Engineer: The target is a phage gp6-like head-tail connector protein from Paucilactobacillus.

Target sequence: MADQALKNADLVQQLKTKLRIFHNVDDQRLDRMIEVSKQVIARDTGYEEIDDPKFIELVLERCRYDYNDSLEFFNANFQSNLLSLSLDGYVPSEEGETDGD

Starting nanobody, numbered sequentially along the chain: EVQLVESGGGLVQAGGFLRLSCELRGSTLSDEIMAWFRQAPGKEREFVAGMLPDGTKYEFVKGRFTISRDNAKSTVYLQMSSLKPEDTAIYFCARVEIGTSRGSFGLKFYWGRGTQVTVSS

In silico complex, binder last:
């Protein structure tokens, strides 16, 4: 556990700054939260540019909400950002989703 | 059943303007998230503009395309100005549903048939 390299070392540091954490005790936990948040946001929005600042910002905000036991409010509070990202990254899944008839 | 009926497309010279209309039938427009997308030849469909029920707007063609709605007429509009040849595309109206499940976020799109806009130089 303590010997495993972080997958998201840079983002863990950014997240710690956002949370005002000055120690390394939680680094593995924060790394796992970042991984989960990346996967959830990418799947939910279809956005593929995972290094894009607007995607990263949402990942970090989701982690902040998760860290503060407020995750149930994230989607509602960031609905506009999630909607914007989803629309920008939109890829049609099937023909025939037309309400025209 | 819910229907989307687009109109207003056509051929226009560069620098011109068009107003696209999308009538929502079988549902209450004031409760819906509505959007315009476009698809140019050889390109993927891309978002142009959207509007939430509360009037919040998302307009990705800055300064040139404006979305609006008239709830009494059950119609959403895309006002297009300063048109350029690169705006040539099929423009689609969509009704958008936001789904949340197990803390997930997702969109589902219900598309109109589209209306062709051609901008000549």
């Amino acid at each position: 556990m303590a010997d495993q390299a972080l997958k998201n070392a840079d983002l863990v540091q950014q997240l710690k700054t956002k949370l005002r954490i000055f120690h390394n005790v939680d680094d593995q936990r924060l790394d796992r939260m970042i991984e989960v948040s990346k996967q959830v946001i990418a799947r939910d929005t279809g956005y593929e540019e995972i290094d894009d600042p607007k995607f990263i910002e949402l990942v970090l905000e989701r982690c902040r909400y998760d860290y503060n036991d407020s995750l149930e409010f994230f989607n509602a509070n960031f609905q506009s950002n999630l909607l914007s990202l989803s629309l920008d990254g939109y890829v049609p899944s099937e023909e025939g989703e037309t309400d025209g008839d | 059943e819910v229907q989307l009926v687009e109109s207003g497309g056509g051929l226009v010279q560069a620098g011109g303007f068009l107003r696209l209309s999308c009538e929502l039938r079988g549902s209450t427009l004031s409760d819906e998230i509505m959007a315009w997308f476009r698809q140019a030849p050889g390109k993927e469909r891309e978002f142009v503009a959207g509007m939430l029920p509360d009037g919040t707007k998302y307009e990705f063609v800055k300064g040139r395309f404006t979305i609006s709605r008239d709830n009494a007429k059950s119609t959403v509009y895309l006002q297009m100005s300063s048109l350029k040849p690169e705006d040539t595309a099929i423009y689609f109206c969509a009704r958008v549903e936001i789904g949340t499940s197990r803390g997930s976020f997702g969109l589902k799109f219900y598309w109109g048939r589209g209306t062709q806009v051609t901008v000549s130089s």

Analyst: All structures and binding changes here are computed predictions, not experimental observations.

Engineer: How would binding shift if the binder took on Val96 to Ile in CDR3? The starting design has no reliable placement, so the valine has no known partners.

Analyst: It would probably strengthen, and this variant becomes the parent. Ile96 lightly brushes the target's Leu83 and Leu87, so its extra carbon may help it reach that hydrophobic patch.

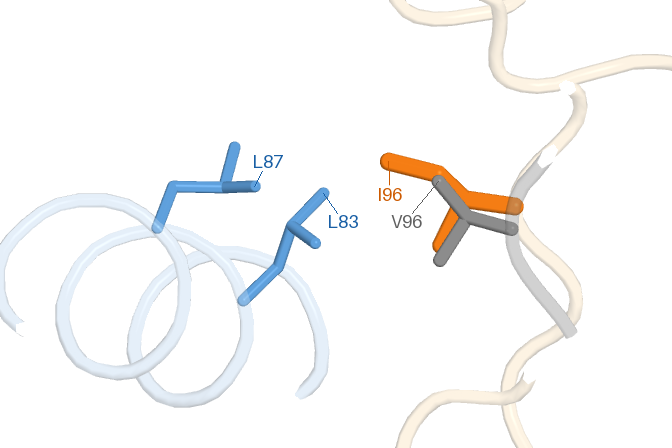
Val96 to Ile near the target's Leu83 and Leu87, with old side chains gray, new ones orange and target residues blue. Only one of the repeated predictions is pictured each time, with dashes for its possible hydrogen bonds; some don't hold up in repeat predictions, and the text doesn't count them.

Engineer: Ile98 in CDR3 rests against the target's Gln79. Would Ile98 to Ser tighten or loosen the grip?

Analyst: Loosen it, the prediction says, so isoleucine stays. The variant has no dependable docking position, perhaps because small, polar serine cannot cover the same surface.

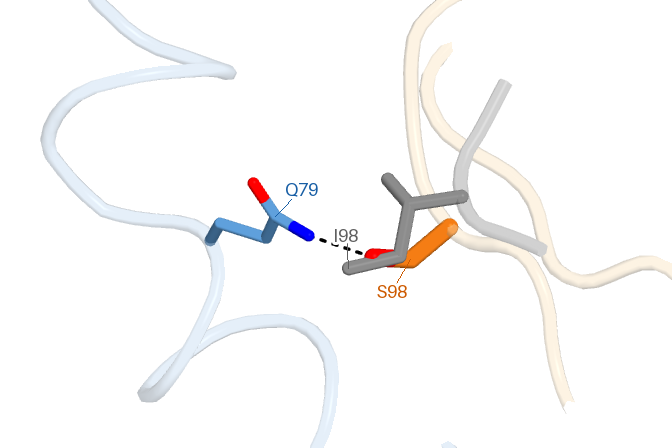
Ile98 to Ser beside the target's Gln79.

Engineer: Thr100, further along that loop, grazes the target's Asn75. Good or bad for binding: Thr100 to Gln?

Analyst: Predicted to be neither, and the parent stands. Glutamine reaches the target's Asn75, Ala76 and Gln79, but only faintly, so its length seems to add little.

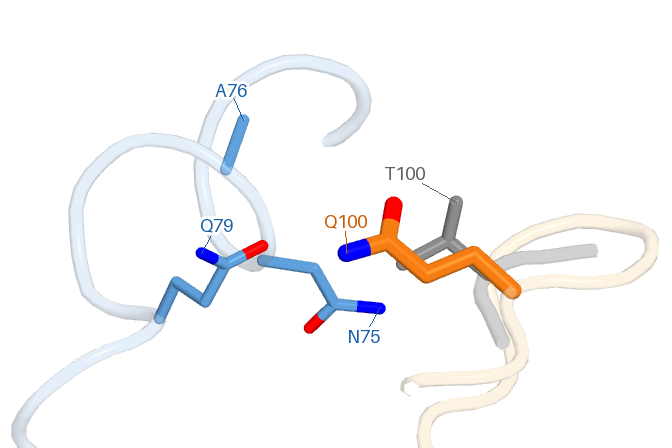
Thr100 to Gln with the target's Asn75, Ala76 and Gln79.

Engineer: What about Arg102 to Pro with Gly103 to Tyr, both in CDR3? The arginine has no consistent partner, while the glycine makes a backbone hydrogen bond with the target's Asn75.

Analyst: Binding would probably strengthen, and both carry forward. Pro102 sits against the target's Glu72, while Tyr103 skims its Arg43 and Asn75. The binder repositions, with framework Phe47 gaining packing and a backbone hydrogen bond at the target's Tyr90. A stiffer loop may help, but neither substitution can be credited alone.

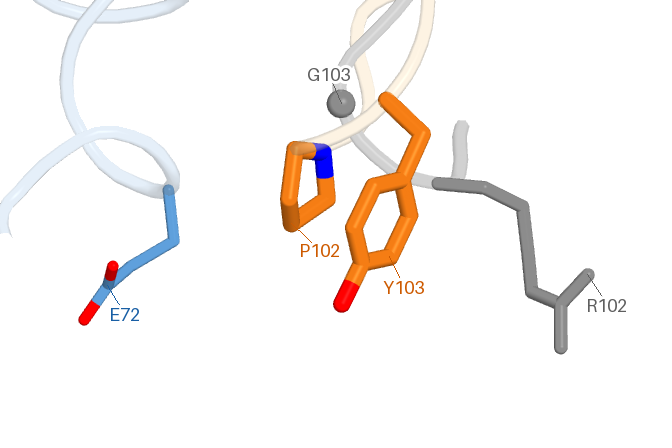
Arg102 to Pro and Gly103 to Tyr, superimposed near the target's Glu72.

Engineer: Ser104 in CDR3 makes a backbone hydrogen bond with the target's Asn75. Would Ser104 to Asn tighten or loosen things?

Analyst: Likely loosen them, so serine remains. Asparagine lacks that bond and only brushes the target's Arg43, Asp44 and Asn75. The binder moves, and its Phe47 loses the bond to Tyr90. The spot may be too cramped for a larger side chain.

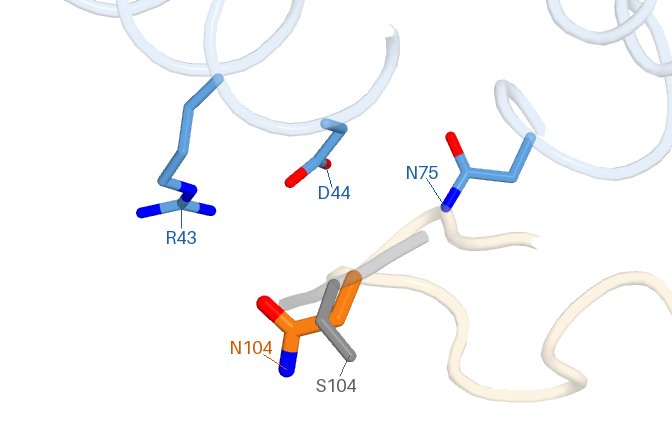
Ser104 to Asn, superimposed beside the target's Arg43, Asp44 and Asn75.

Engineer: In CDR3, Leu107 lies against the target's Leu83 and Ser86, and Phe109 against its Tyr90. Good or bad: Leu107 to Tyr plus Phe109 to Tyr?

Analyst: Bad for predicted binding, and neither is kept. Tyr107 retains the packing and adds hydrogen bonds to the target's Ser86 and the backbone of Leu82 and Leu83. But Tyr109 has no lasting contact, and as the binder shifts, its Phe37 also leaves Tyr90. Those losses may outweigh the new bonds.

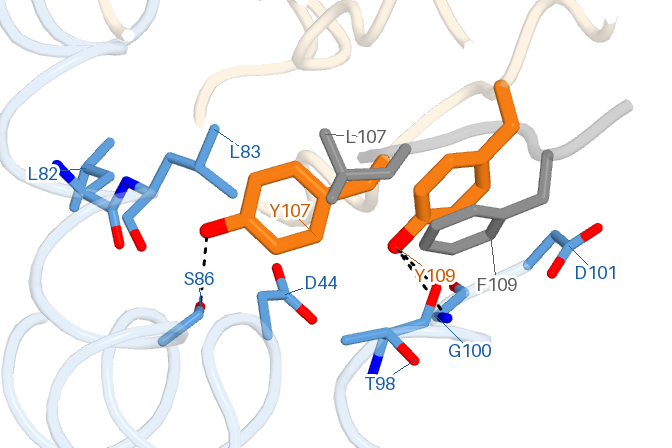
Leu107 to Tyr and Phe109 to Tyr, with target residues including Leu82, Leu83 and Ser86.

Engineer: Tyr58 in CDR2 lightly touches the target's Ser80, Ser84 and Leu87. How would binding shift with Tyr58 to Phe?

Analyst: It would probably not shift, so tyrosine stays. Phe58 settles against the target's Ser84, while framework contacts around its Tyr90 and Pro92 trade places. The hydroxyl appears dispensable.

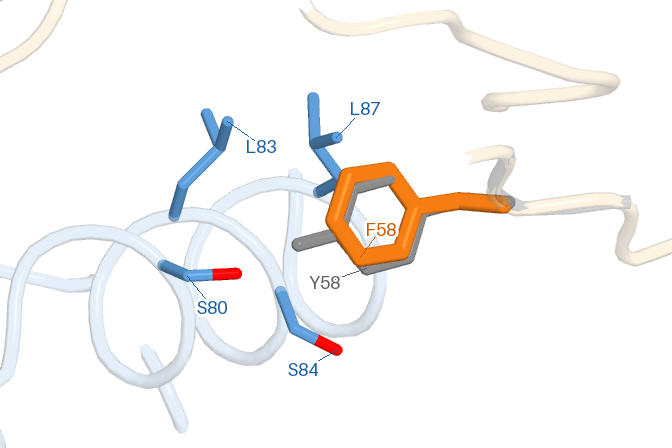
Tyr58 to Phe, superimposed among the target's Ser80, Leu83, Ser84 and Leu87.

Engineer: Pro102 meets the target's Glu72. Phe105, also in CDR3, nestles against its Asp44, Gln79 and Leu82, with a backbone hydrogen bond to Asp44. Would Pro102 to Met with Phe105 to Met tighten or loosen the grip?

Analyst: Loosen it greatly, by prediction, and both are dropped. No convincing complex emerges. Two flexible chains replace two rigid rings, which may unsettle the loop, though either could be responsible.

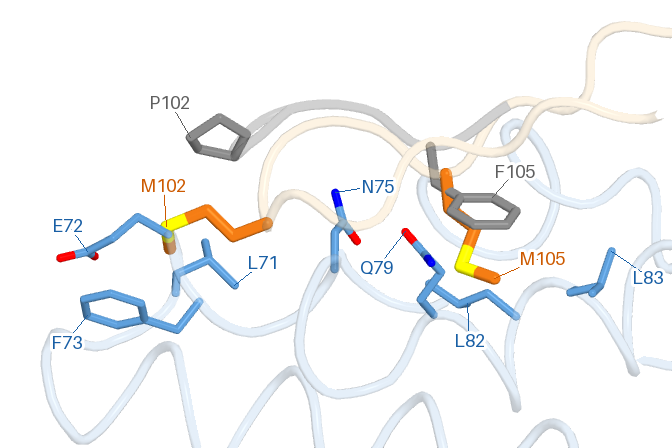
Pro102 to Met and Phe105 to Met, overlaid near target residues including Glu72, Gln79 and Leu82.

Engineer: Ile33 in CDR1 just reaches the target's Leu83. Good or bad: Ile33 to Thr?

Analyst: Good, the model predicts, and this is the new parent. Thr33 makes no persistent contact, but the binder's Tyr58 now presses against the target's Leu83 and Leu87. The smaller residue may give that ring room.

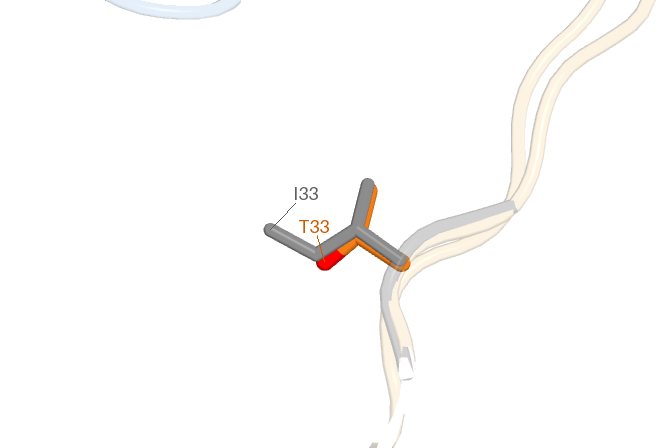
Ile33 to Thr, superimposed, with no target residue close enough to show.

Engineer: Phe109 still leans on the target's Tyr90. How would binding respond to Phe109 to Tyr alone?

Analyst: It would likely weaken sharply, so phenylalanine stays. Tyr109 again finds no stable partner, and the binder slides, separating its Tyr58 from the target's Leu83 and its Thr100 from Asn75. New contacts elsewhere do not compensate. The added hydroxyl presumably fits poorly where a plain nonpolar ring sits well.

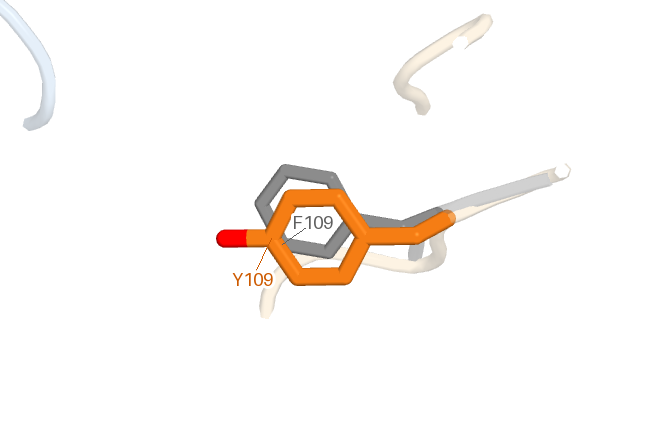
Phe109 to Tyr, superimposed, with no target residue close enough to show.

Engineer: Ile96 grazes the target's Leu87. Phe105 keeps its backbone bond to the target's Asp44 and lies against Asp44, Leu82 and Leu83. Tighter or looser with Ile96 to Val and Phe105 to Arg?

Analyst: Much looser, in the prediction, and the parent is unchanged. The binder has no credible placement. Arginine's charge probably suits the two leucines badly, but valine also undoes an earlier gain, so the effects cannot be separated.

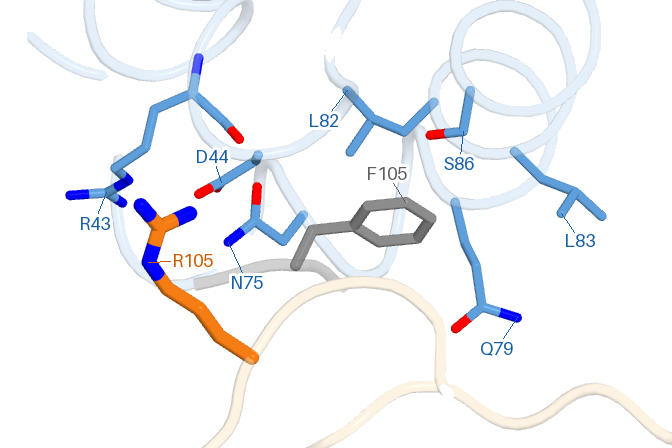
Phe105 to Arg, overlaid among target residues including Asp44, Leu82 and Leu83.

Engineer: Tyr110 in CDR3 rests on the target's Glu97. Good or bad: Tyr110 to His?

Analyst: Predicted to be bad, so it is set aside. His110 holds no regular contact, and the binder shifts, taking its Tyr58 off the target's Leu83 and its Phe60 off Asp88. The smaller, more polar ring may offer too little packing surface.

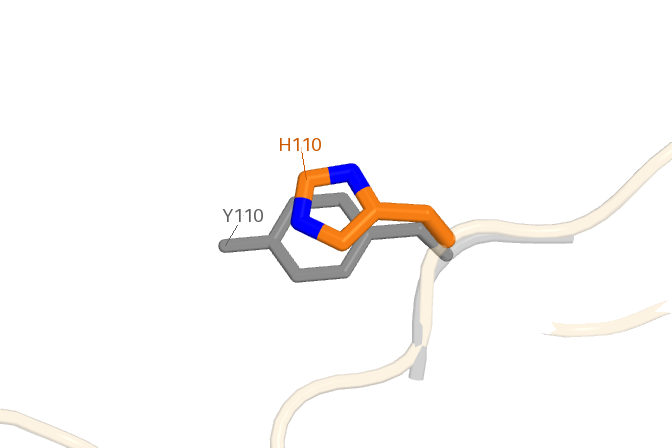
Tyr110 to His, superimposed, with no target residue close enough to show.

Engineer: Thr100 now sits against the target's Asn75 and hydrogen-bonds to its Gln79. How would binding shift with Thr100 to Gly?

Analyst: It would likely weaken, and threonine is retained. Glycine loses both interactions, while the binder's Ile98 leaves the target's Leu83 and its Ser104 loses the bond to Asn75. Since glutamine is tolerated in an earlier parent, having a side chain here may help steady the loop.

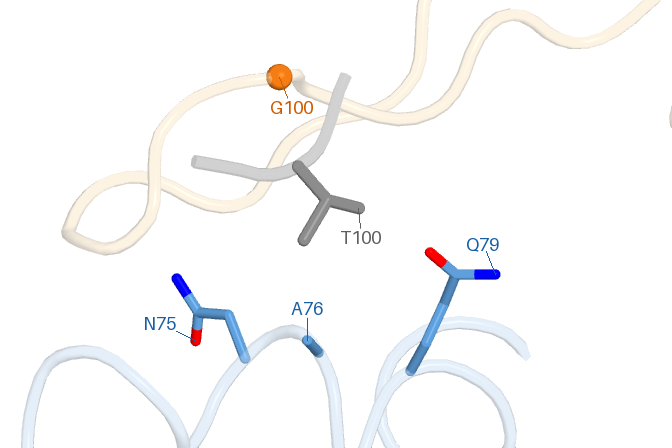
Thr100 to Gly with the target's Asn75, Ala76 and Gln79.

Engineer: Ile96 has only its faint contact with the target's Leu87. Would Ile96 to Pro tighten or loosen the hold?

Analyst: It is expected to loosen it considerably, so isoleucine remains. Pro96 does meet the target's Leu83, but the binder moves, and its Leu52 and Tyr58 both lose that leucine. Proline may distort the backbone at the base of CDR3.

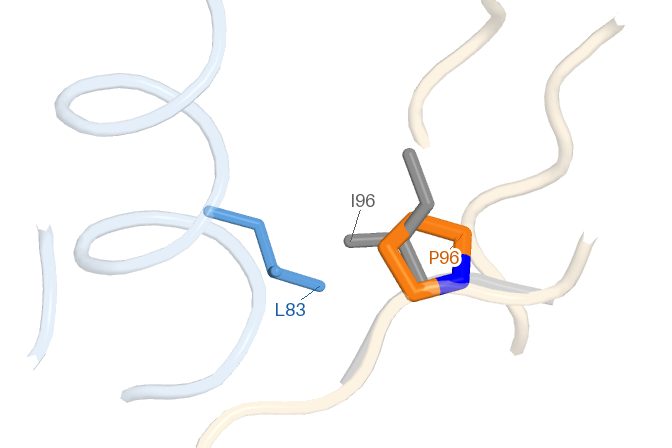
Ile96 to Pro, superimposed beside the target's Leu83.

Engineer: Ser101 in CDR3 has a backbone hydrogen bond with the target's Asn75. Good or bad: Ser101 to Thr?

Analyst: Good for modelled binding, and it joins the parent. The bond persists. Framework Glu44 and Trp111 gain contacts with the target's Pro92 and Tyr90 respectively, while the binder's Tyr58 leaves Leu87. Threonine's branching might steady the loop, but its own contacts do not explain the gain.

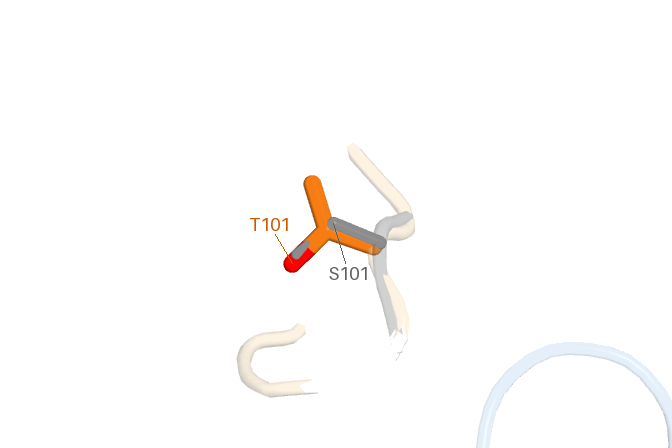
Ser101 to Thr, with no target residue close enough to show.

Engineer: Leu52 in CDR2 lies against the target's Leu83. How would binding shift with Leu52 to Asp?

Analyst: Probably not at all, and leucine stays. Asp52 merely brushes the target's Ser80. Other binder residues also cover Leu83, which may make this contact expendable.

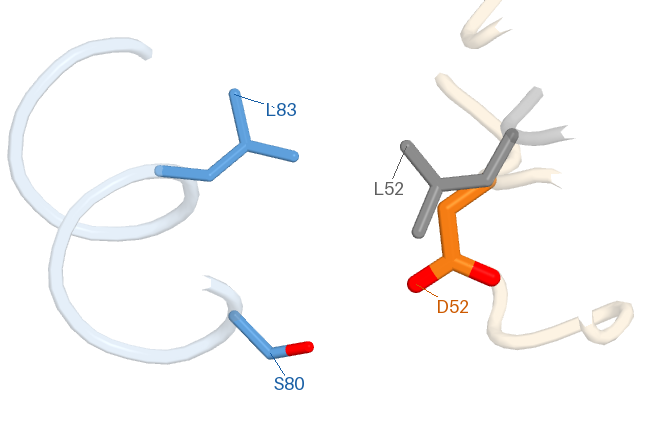
Leu52 to Asp near the target's Ser80 and Leu83.

Engineer: Ser104 still has its backbone bond with the target's Asn75. Would Ser104 to Asp tighten or loosen the grip?

Analyst: Loosen it severely, the model suggests, so serine is kept. No trustworthy binding arrangement appears. Aspartate is about as bulky as asparagine and adds negative charge near the target's Asp44, so repulsion may compound crowding.

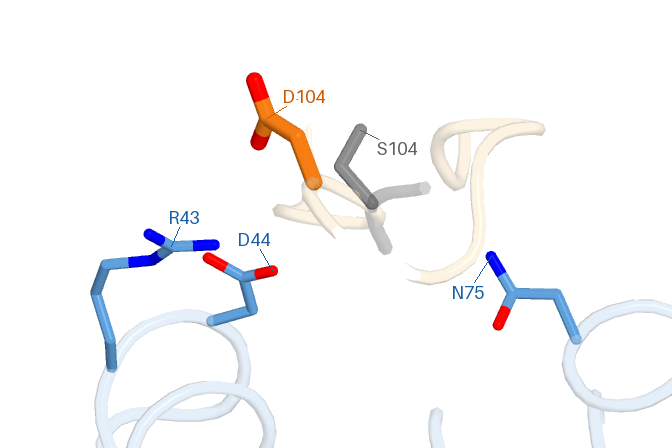
Ser104 to Asp beside the target's Arg43, Asp44 and Asn75.

Engineer: Phe105 sits among the target's Asp44, Leu82 and Leu83, its backbone bonded to Asp44. Good or bad: Phe105 to Asp?

Analyst: Very bad for predicted binding, and it is discarded. The binder docks differently, with Asp105 only skimming the target's Asp44. Removing the ring likely uncovers the leucines, and the two acids may repel.

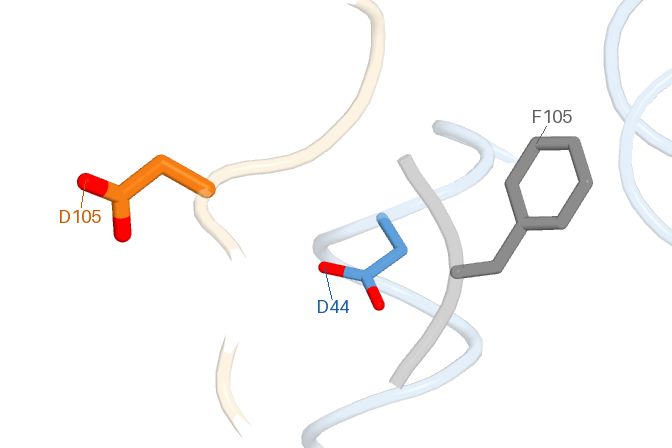
Phe105 to Asp, superimposed near the target's Asp44.

Engineer: Which design comes out best overall?

Analyst: The one carrying Ile33 to Thr, Val96 to Ile, Ser101 to Thr, Arg102 to Pro and Gly103 to Tyr. It is predicted to bind far better than the start, with a confidently modelled interface.

Its sequence is EVQLVESGGGLVQAGGFLRLSCELRGSTLSDETMAWFRQAPGKEREFVAGMLPDGTKYEFVKGRFTISRDNAKSTVYLQMSSLKPEDTAIYFCARIEIGTTPYSFGLKFYWGRGTQVTVSS

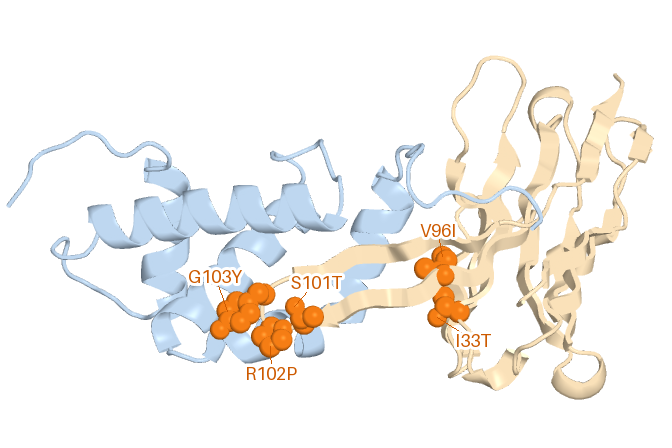
The whole final complex, with the target pale blue, the binder pale orange and side chains that differ from the start as orange spheres.

Engineer: What does this target want from a binder?

Analyst: The predictions favor nonpolar cover for its helical surface around Leu82, Leu83 and Leu87. The binder supplies that through Phe105, Ile98 and Leu107 in CDR3, helped by Tyr58 and Phe47. They also favor a plain phenylalanine at binder position 109, joining framework Phe37 and Trp111 around the target's Tyr90, and tyrosine over histidine at 110.

The target's Asn75 and Gln79 take hydrogen bonds from small polar binder residues: Thr100, and the backbones of Thr101 and Ser104. Isoleucine at 96, threonine at 33 and the Pro102 and Tyr103 pair are favored too, while 52 and 58 tolerate the substitutions tried.

The predictions argue against acids at binder positions 104 and 105 near the target's Asp44, extra bulk at 104, a hydroxyl at 109, proline at 96, and shrinking 98 or 100.